# Reading a nanobody's interface with an actinomycete flavoprotein

Our target is a flavoprotein from Actinomycetes: MSNRPVVYLIASAAPPVRQLDEPLALLDEAGYSVCVILTPTAATWTGPARLETKTGSPVRVHPRLPDEQDPLPPADAVLAAPTTFNTFNKVAAGISDTLAASLLNEFLGADIPMVFAPCVKQNLRQHPAYQSSLNQLSRCGVKVLEPDSITSRGQDNLATFNWPAIVFALLAESNGDKSA

Our starting binder is a nanobody: QVQLQESGGGLVQPGGSLRLSCAASGFTFSTSLMSWVRQAPGEGREWVSYIFAKTGITYYADSVKGRFTIARDNVKNTLYLLMDSLKSDDTAVYYCARQYLDVVPGQRGKYLFVWGQGTQVTVSS

The two are predicted to dock like this:
């Protein structure tokens, strides 16, 4: 029996966070064990207890107490999806004011596959902070997906993600030496 | 022991069609994510297509979208790649692959594949 790699699914409060059942199912089929980390706002939108039942792992929102052992196994890959403008810029700036932001910053220094899926409208992407953050994260070797390639917007302008495309991007970043 | 045996390659003219097959054994095929990978001479590997087991959701590289179709038969434990409108750029060895990660020290975060010996596809006039 093979060990299952662990992916941290780190989700911020953007509309696609409401439909995490799809990426959870896809990541499970891809052979991952999934650990979910939510920003505090995302946790209020989703229901952490339901997600714990779905993944079989604790869903984390807040830092552990100093004398607690980490309940989550080490990550083998990171999928930051959805990532808001706020979270994207905080990580690029080194701001670690939530567990989600702290883990994302820690993983920038780790040699593991990392994919960001931003949910950021075109006009907001023109903000100089977004362009600066994109450049900084790309220099760290992080794969940042192009938002128009993964986002659809409905009649009321609510975003949905092409979750299969996002998961396949993670698989592509997770592939080892192709001559293995 | 996982075994994957590709077949169906050959020499074909541009615009032609081929059907690749991959016979699988030694694992639970019906629950495994499967893929086709190709490697042209002097090039790195290119993941051509993926297919999920439960949902049947598929992915295709941009280079093959609309021309290639991945399919699976969970009764026969067989993976297929139907290739239409073949181009000279499609010339490569095609590998059937099962994705899994074997946790090995120093390789954390790498997704490993088990694949067969491959089948040669040559598109030449």
């Amino acid at each position: 029996m093979s060990n299952r790699p662990v992916v941290y699914l780190i989700a911020s409060a953007a509309p696609p966070v409401r439909q995490l059942d799809e990426p959870l199912a896809l990541l499970d089929e891809a052979g991952y064990s999934v650990c979910v980390i939510l920003t505090p706002t995302a946790a209020t939108w989703t229901g952490p207890a339901r997600l714990e039942t779905k993944t079989g792992s604790p869903v984390r929102v807040h830092p552990r107490l100093p004398d607690e052992q980490d309940p989550l196994p080490p990550a083998d890959a990171v999928l930051a999806a959805p990532t808001t403008f706020n979270t994207f810029n905080k990580v690029a700036a080194g701001i670690s004011d939530t567990l989600a932001a702290s883990l994302l910053n820690e993983f920038l220094g780790a040699d593991i596959p990392m994919v960001f899926a931003p949910c950021v409208k075109q006009n907001l992407r023109q903000h100089p902070a977004y362009q600066s953050s994109l450049n900084q994260l790309s220099r760290c070797g992080v794969k940042v997906l192009e938002p128009d390639s993964i986002t659809s917007r409905g009649q009321d302008n609510l975003a949905t993600f092409n979750w299969p495309a996002i998961v396949f991007a993670l698989l592509a970043e997770s592939n080892g030496d192709k001559s293995a | 022991q996982v075994q994957l045996q590709e077949s169906g390659g050959g020499l074909v003219q541009p615009g032609g069609s081929l059907r690749l097959s991959c016979a699988a054994s030694g694992f639970t095929f019906s629950t495994s994510l499967m893929s086709w990978v190709r490697q042209a001479p002097g090039e790195g590997r290119e993941w051509v297509s993926y297919i999920f087991a439960k949902t049947g959701i598929t992915y295709y590289a941009d280079s093959v979208k609309g021309r290639f179709t991945i399919a699976r038969d969970n009764v026969k434990n067989t993976l297929y790649l139907l290739m239409d409108s073949l181009k000279s750029d499609d010339t490569a060895v095609y590998y059937c692959a099962r994705q899994y990660l074997d946790v090995v020290p120093g390789q954390r975060g790498k997704y490993l594949f088990v694949w067969g010996q491959g089948t040669q596809v040559t598109v030449s006039s």

The site spans two target helices, one carrying L26, E29 and A30, the other P164, F168 and L171, with loop residues P5, Y32 and D76 alongside. The nanobody's CDR2 lies against the helices, and CDR3 reaches the loops.

All structures and effects on binding here come from prediction, and none from the laboratory. Numbering is sequential along each chain. Every mutation is in the binder and is made on the best design so far, the parent.

## 1. G109→A

We begin in CDR3, where G109 only grazes the target around D76 and S174. Our computed verdict on G109→A: probably a better binder. The pose shifts, alanine brushes target N3 and P5, and binder W47 meets target A172. With so little direct contact, alanine may act by restricting the loop. We keep it.

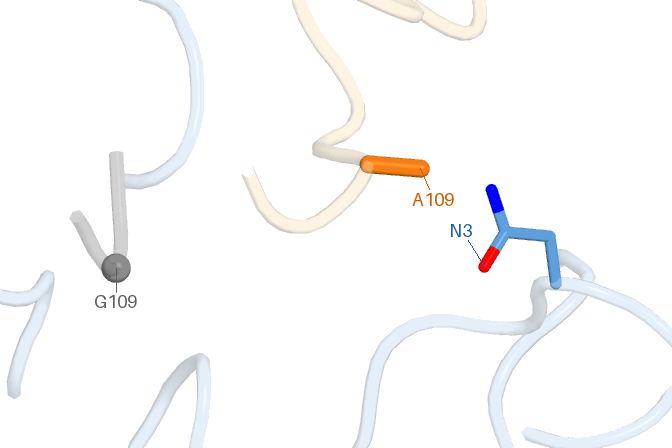
G109→A near target N3, with the old binder overlaid on the new pose, the old residue gray, the new orange and the target blue. Here and below, any dashes link polar atoms that lie close in one sampled model; a bond that most other predictions lack is treated as absent in the text.

## 2. F52→W

In CDR2, F52 rests against target L26, E29 and A30. Should the binder carry F52→W, its predicted affinity falls. Tryptophan reaches target V167 and L171, but the pose shifts and binder W47 leaves target A172. Perhaps this parent cannot fit the larger ring without sacrifices elsewhere.

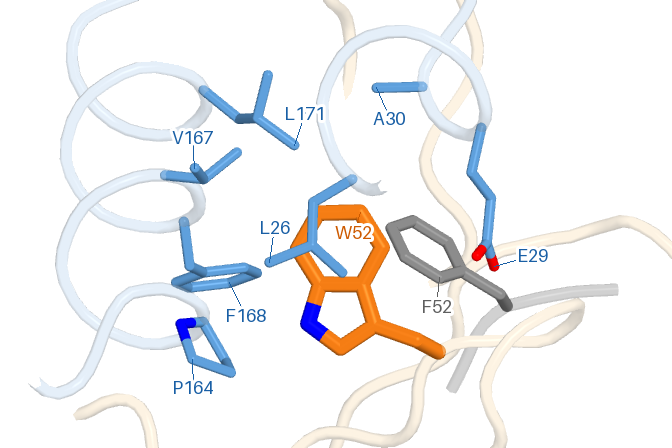
F52→W among target L26, E29, V167 and L171.

## 3. L33→N

L33, in CDR1, lightly touches target A30 and L171. Relative to the parent, L33→N is expected to bind worse. Asparagine finds no lasting partner, and binder Q99 loses its hydrogen bond to the target's A30 backbone. Leucine may be supporting its neighbors in this pose.

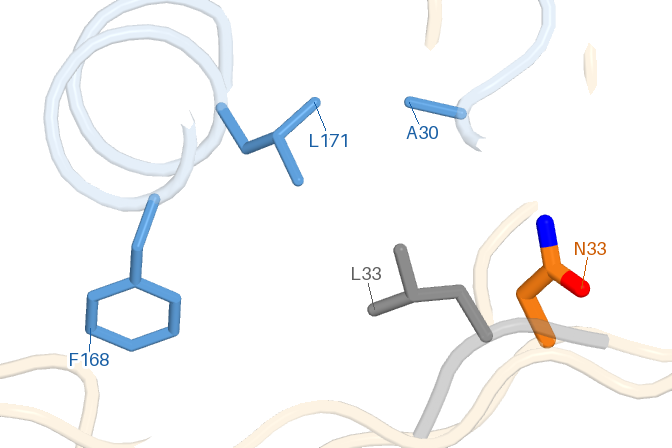
L33→N beside target A30, F168 and L171.

## 4. Y111→I

CDR3's Y111 lies against target P5, G31 and Y32, hydrogen-bonding to the G31 backbone. The Y111→I variant's predicted affinity is about unchanged. Isoleucine keeps that packing and adds target L171, which may offset the lost bond. The parent stays.

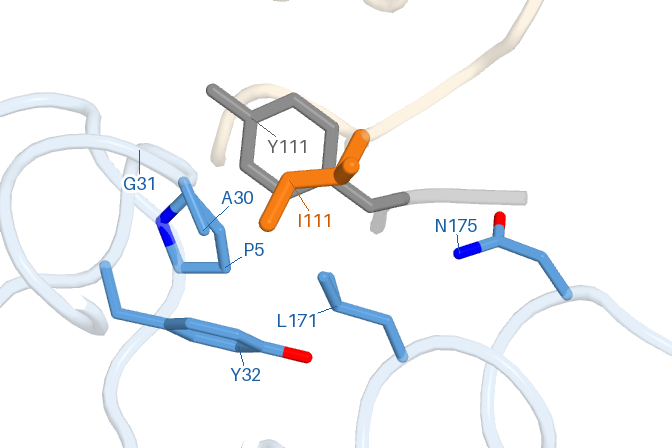
Y111→I among target P5, G31, Y32 and L171.

## 5. F52→H

Back to F52 and its target partners L26, E29 and A30. The prediction for F52→H: probably a far worse binder. No reliable pose emerges, so we have no contacts to read. A smaller, more polar ring plausibly suits this largely nonpolar patch poorly.

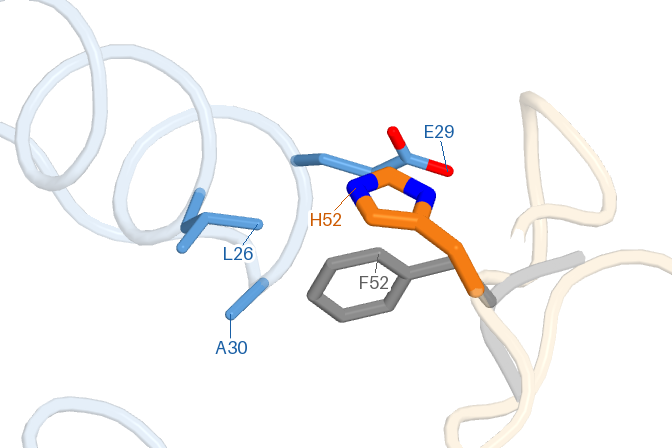
F52→H overlaid on the parent's pose, with target L26, E29 and A30.

## 6. Y111→I + L112→K

Y111 sits on target P5, G31 and Y32, while its neighbor L112 contacts target G176 and K178. With Y111→I + L112→K, modelled affinity rises. In a shifted pose, I111 meets target P5, Y32 and L171, and K112 just brushes target N175. Since isoleucine alone is neutral, lysine likely makes the difference, perhaps because it tolerates solvent better than leucine. Both carry forward.

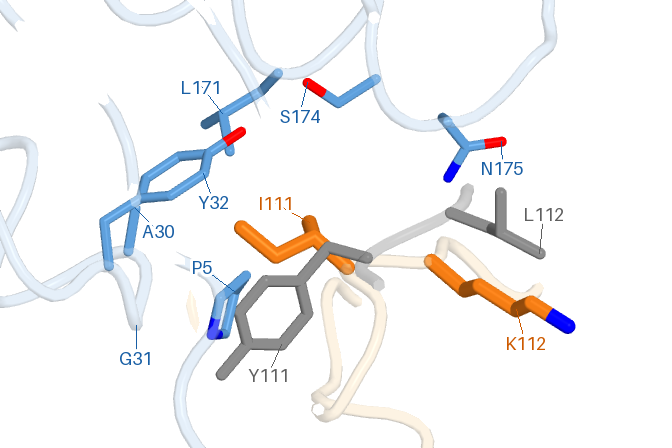
Y111→I + L112→K with target P5, Y32, L171 and N175.

## 7. T55→V

CDR2's T55 hydrogen-bonds to target E29 through both backbone and side chain. Relative to the parent, T55→V is predicted to bind about the same. Valine retains the backbone bond and touches target A25, while binder K54 gains a salt bridge to target D28. These gains may balance the missing hydroxyl. We stay with the parent.

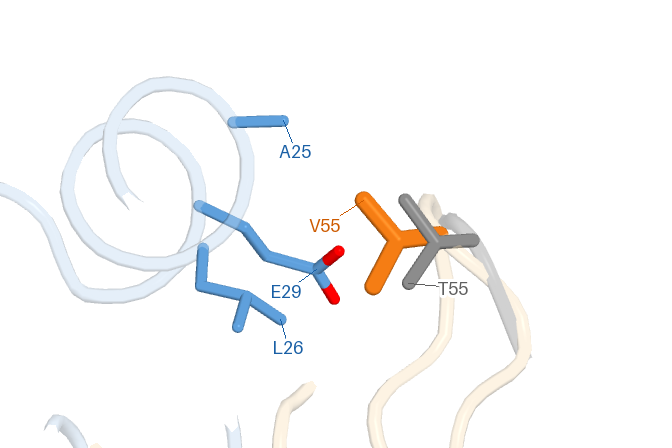
T55→V beside target A25, L26 and E29.

## 8. R108→W

R108, in CDR3, forms a salt bridge with target D76, hydrogen-bonds to the target's P74 backbone and leans on its V6. The R108→W variant's computed affinity decreases. The nanobody docks differently, with tryptophan against target Y130, L134 and V144 through P147. Losing the charge pair probably removes an anchor for the original pose.

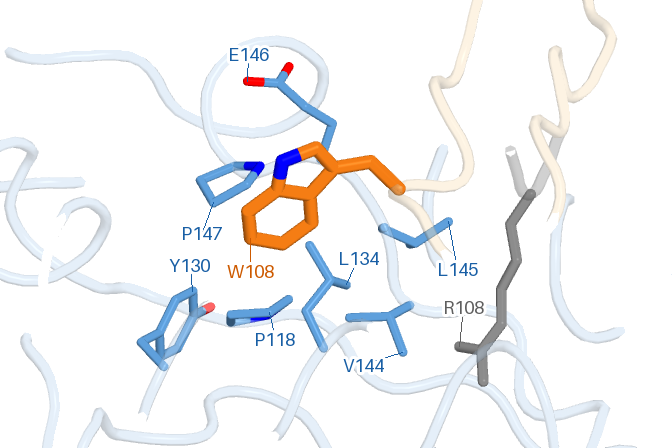
R108→W with the old binder overlaid on the new pose, near target Y130, L134 and V144 through P147.

## 9. F52→W + T55→S

In this parent, F52 touches target L26 and E29, and T55 hydrogen-bonds to that glutamate. Our computed call on F52→W + T55→S: probably a better binder. Tryptophan adds target P164, V167 and L171, spanning both helices, while serine makes only glancing contact. Serine may leave room for the ring, but CDR3 has also changed since design 2, so the credit is uncertain. We keep both.

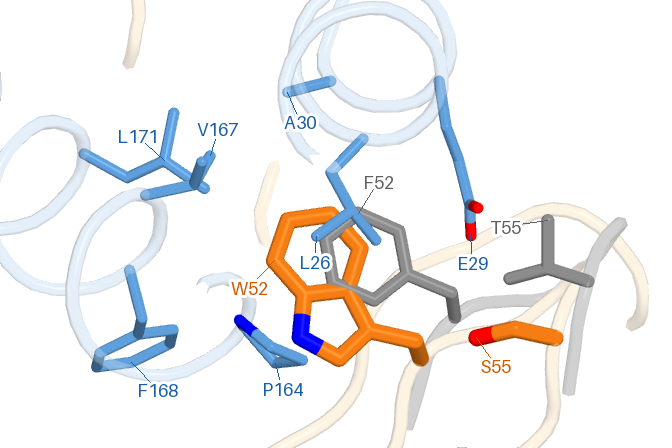
F52→W + T55→S among target L26, E29, P164, V167 and L171.

## 10. I57→V

Further along CDR2, I57 rests on target P164. Should the binder carry I57→V, its affinity is expected to rise. The pose shifts, valine touches both target L26 and P164, and binder Y50 trades hydrogen bonds to the target backbone for packing against target L171. The shorter side chain may let CDR2 settle more snugly. This becomes the parent.

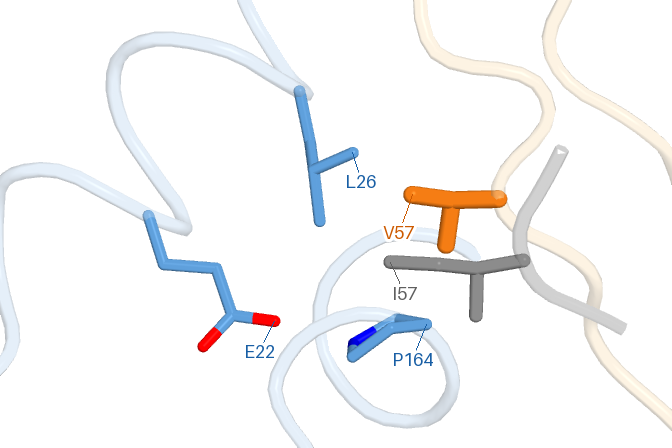
I57→V near target E22, L26 and P164.

## 11. V103→R + I111→F

In CDR3, V103 grazes target N3, and I111 nestles among target P5, Y32 and L171. Relative to the parent, V103→R + I111→F is predicted to bind far worse. Arginine hydrogen-bonds to target N3, while phenylalanine exchanges target L171 for A30 and G31. The pose shifts, undoing much of the packing gained in design 10. Either mutation could be responsible.

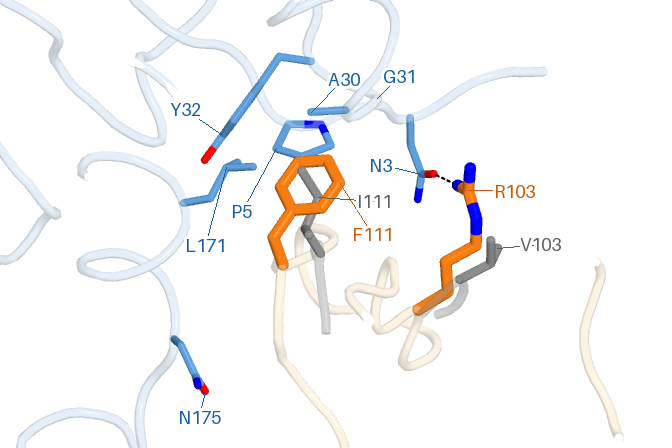
V103→R + I111→F with target N3, P5, A30, G31 and Y32.

## 12. Y59→F + I111→W

CDR2's Y59 covers target A165 and F168, and I111 again starts against target P5, Y32 and L171. The Y59→F + I111→W variant's predicted affinity drops sharply, and its placement is uncertain. Tryptophan may be too bulky here, though we cannot separate that from the loss of Y59's hydroxyl.

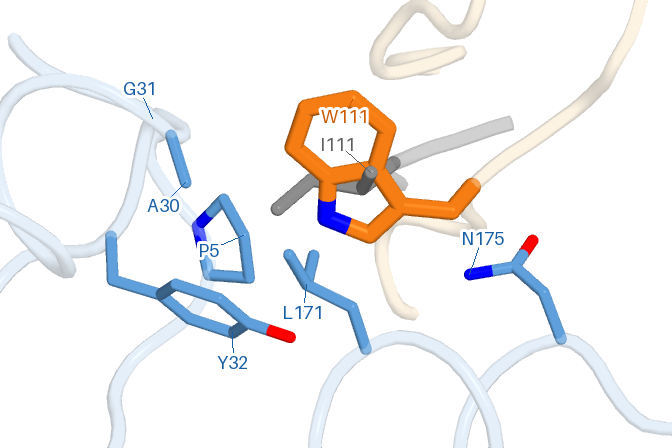
I111→W overlaid on the parent's pose, with target P5, Y32 and L171.

## 13. Q107→S + R108→L

In CDR3, Q107 scarcely reaches target N3, while R108 engages target V6, P74 and D76. The forecast for Q107→S + R108→L: probably a much weaker binder. We get no dependable pose. Losing the salt bridge would fit design 8, but serine may contribute too.

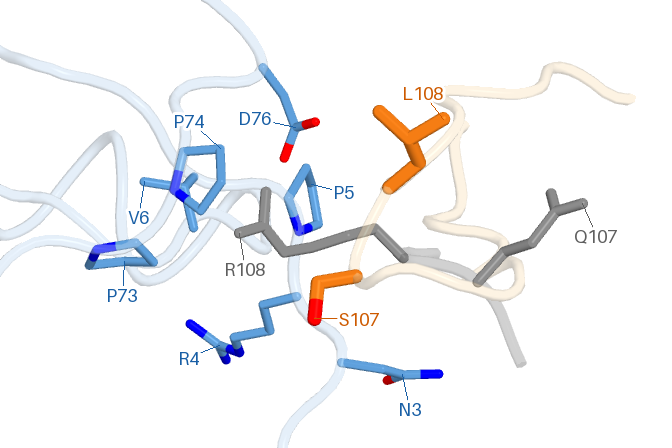
Q107→S + R108→L overlaid on the parent's pose, with target N3, V6, P74 and D76.

## 14. W52→F + K112→V

W52 contacts target L26, E29, P164 and V167 and hydrogen-bonds to the L26 backbone; binder K112 skims target N175. With W52→F + K112→V, modelled affinity falls. Phenylalanine gains target A30 but loses the bond and target P164 and V167, while valine touches target G176. Both the shorter reach and the lost lysine may matter.

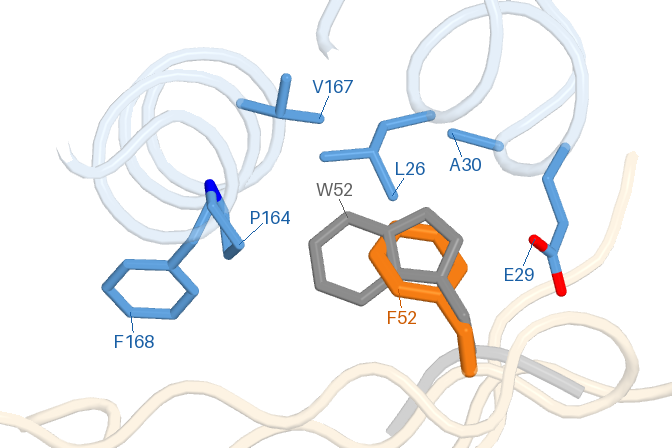
W52→F among target L26, E29, A30, P164 and V167.

## 15. L33→N + A109→P

L33 now sits against target E29 and A30, and A109 shares a backbone hydrogen bond with target N3. Relative to the parent, L33→N + A109→P is expected to bind better. Asparagine, partnerless in design 3, now hydrogen-bonds to the target's E29 backbone. Proline lies along target N3, R4 and P5 and may stiffen CDR3. We cannot divide the credit, and we keep both.

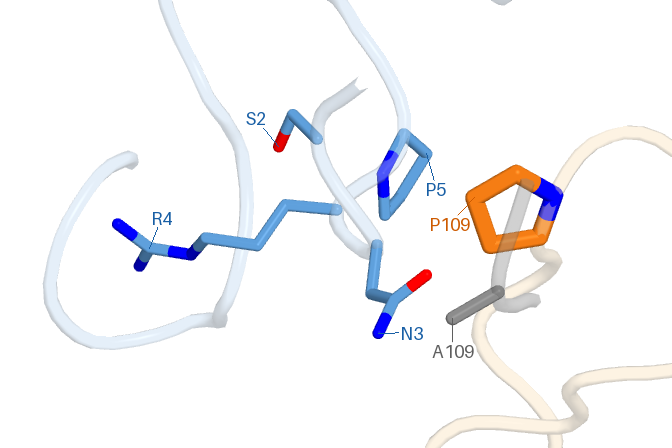
A109→P beside target S2, N3, R4 and P5.

## What this target wants

Design 15 is the best overall: QVQLQESGGGLVQPGGSLRLSCAASGFTFSTSNMSWVRQAPGEGREWVSYIWAKSGVTYYADSVKGRFTIARDNVKNTLYLLMDSLKSDDTAVYYCARQYLDVVPGQRPKIKFVWGQGTQVTVSS

It carries L33→N + F52→W + T55→S + I57→V + G109→P + Y111→I + L112→K. It is predicted to bind far better than the start, with a confidently modelled interface.

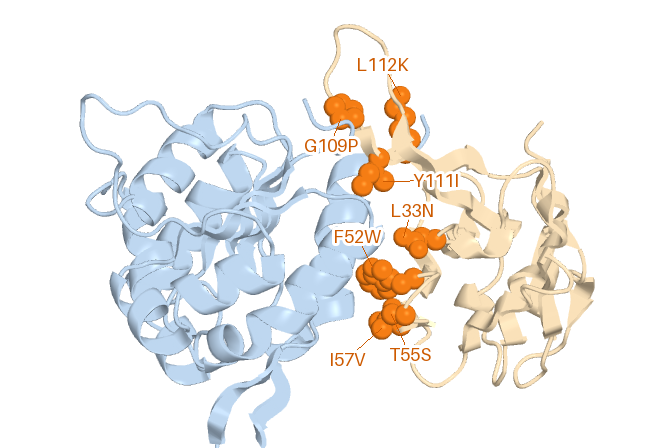
The final complex, with the target pale blue, the binder pale orange and side chains that differ from the start as orange spheres.

Over the helices, the predictions favor an aromatic surface. Binder W47, Y50 and Y59 surround target F168, and W52 spans target L26 and V167, accompanied by the small S55 and V57. Binder N33, K54 and S55 supply hydrogen bonds to target E29.

Along the loops, they favor arginine at binder position 108 for target D76, proline at 109 against the target's N-terminal stretch, isoleucine at 111 between target P5, Y32 and L171, and lysine at 112.

They disfavor histidine at 52 and hydrophobic replacements for R108. Phenylalanine and tryptophan at 111 also deserve caution, although both appear only in double mutants and tyrosine is tolerated earlier. Finally, judge each residue in context: W52 and N33 each lower predicted binding as single mutations, yet both belong to the best design.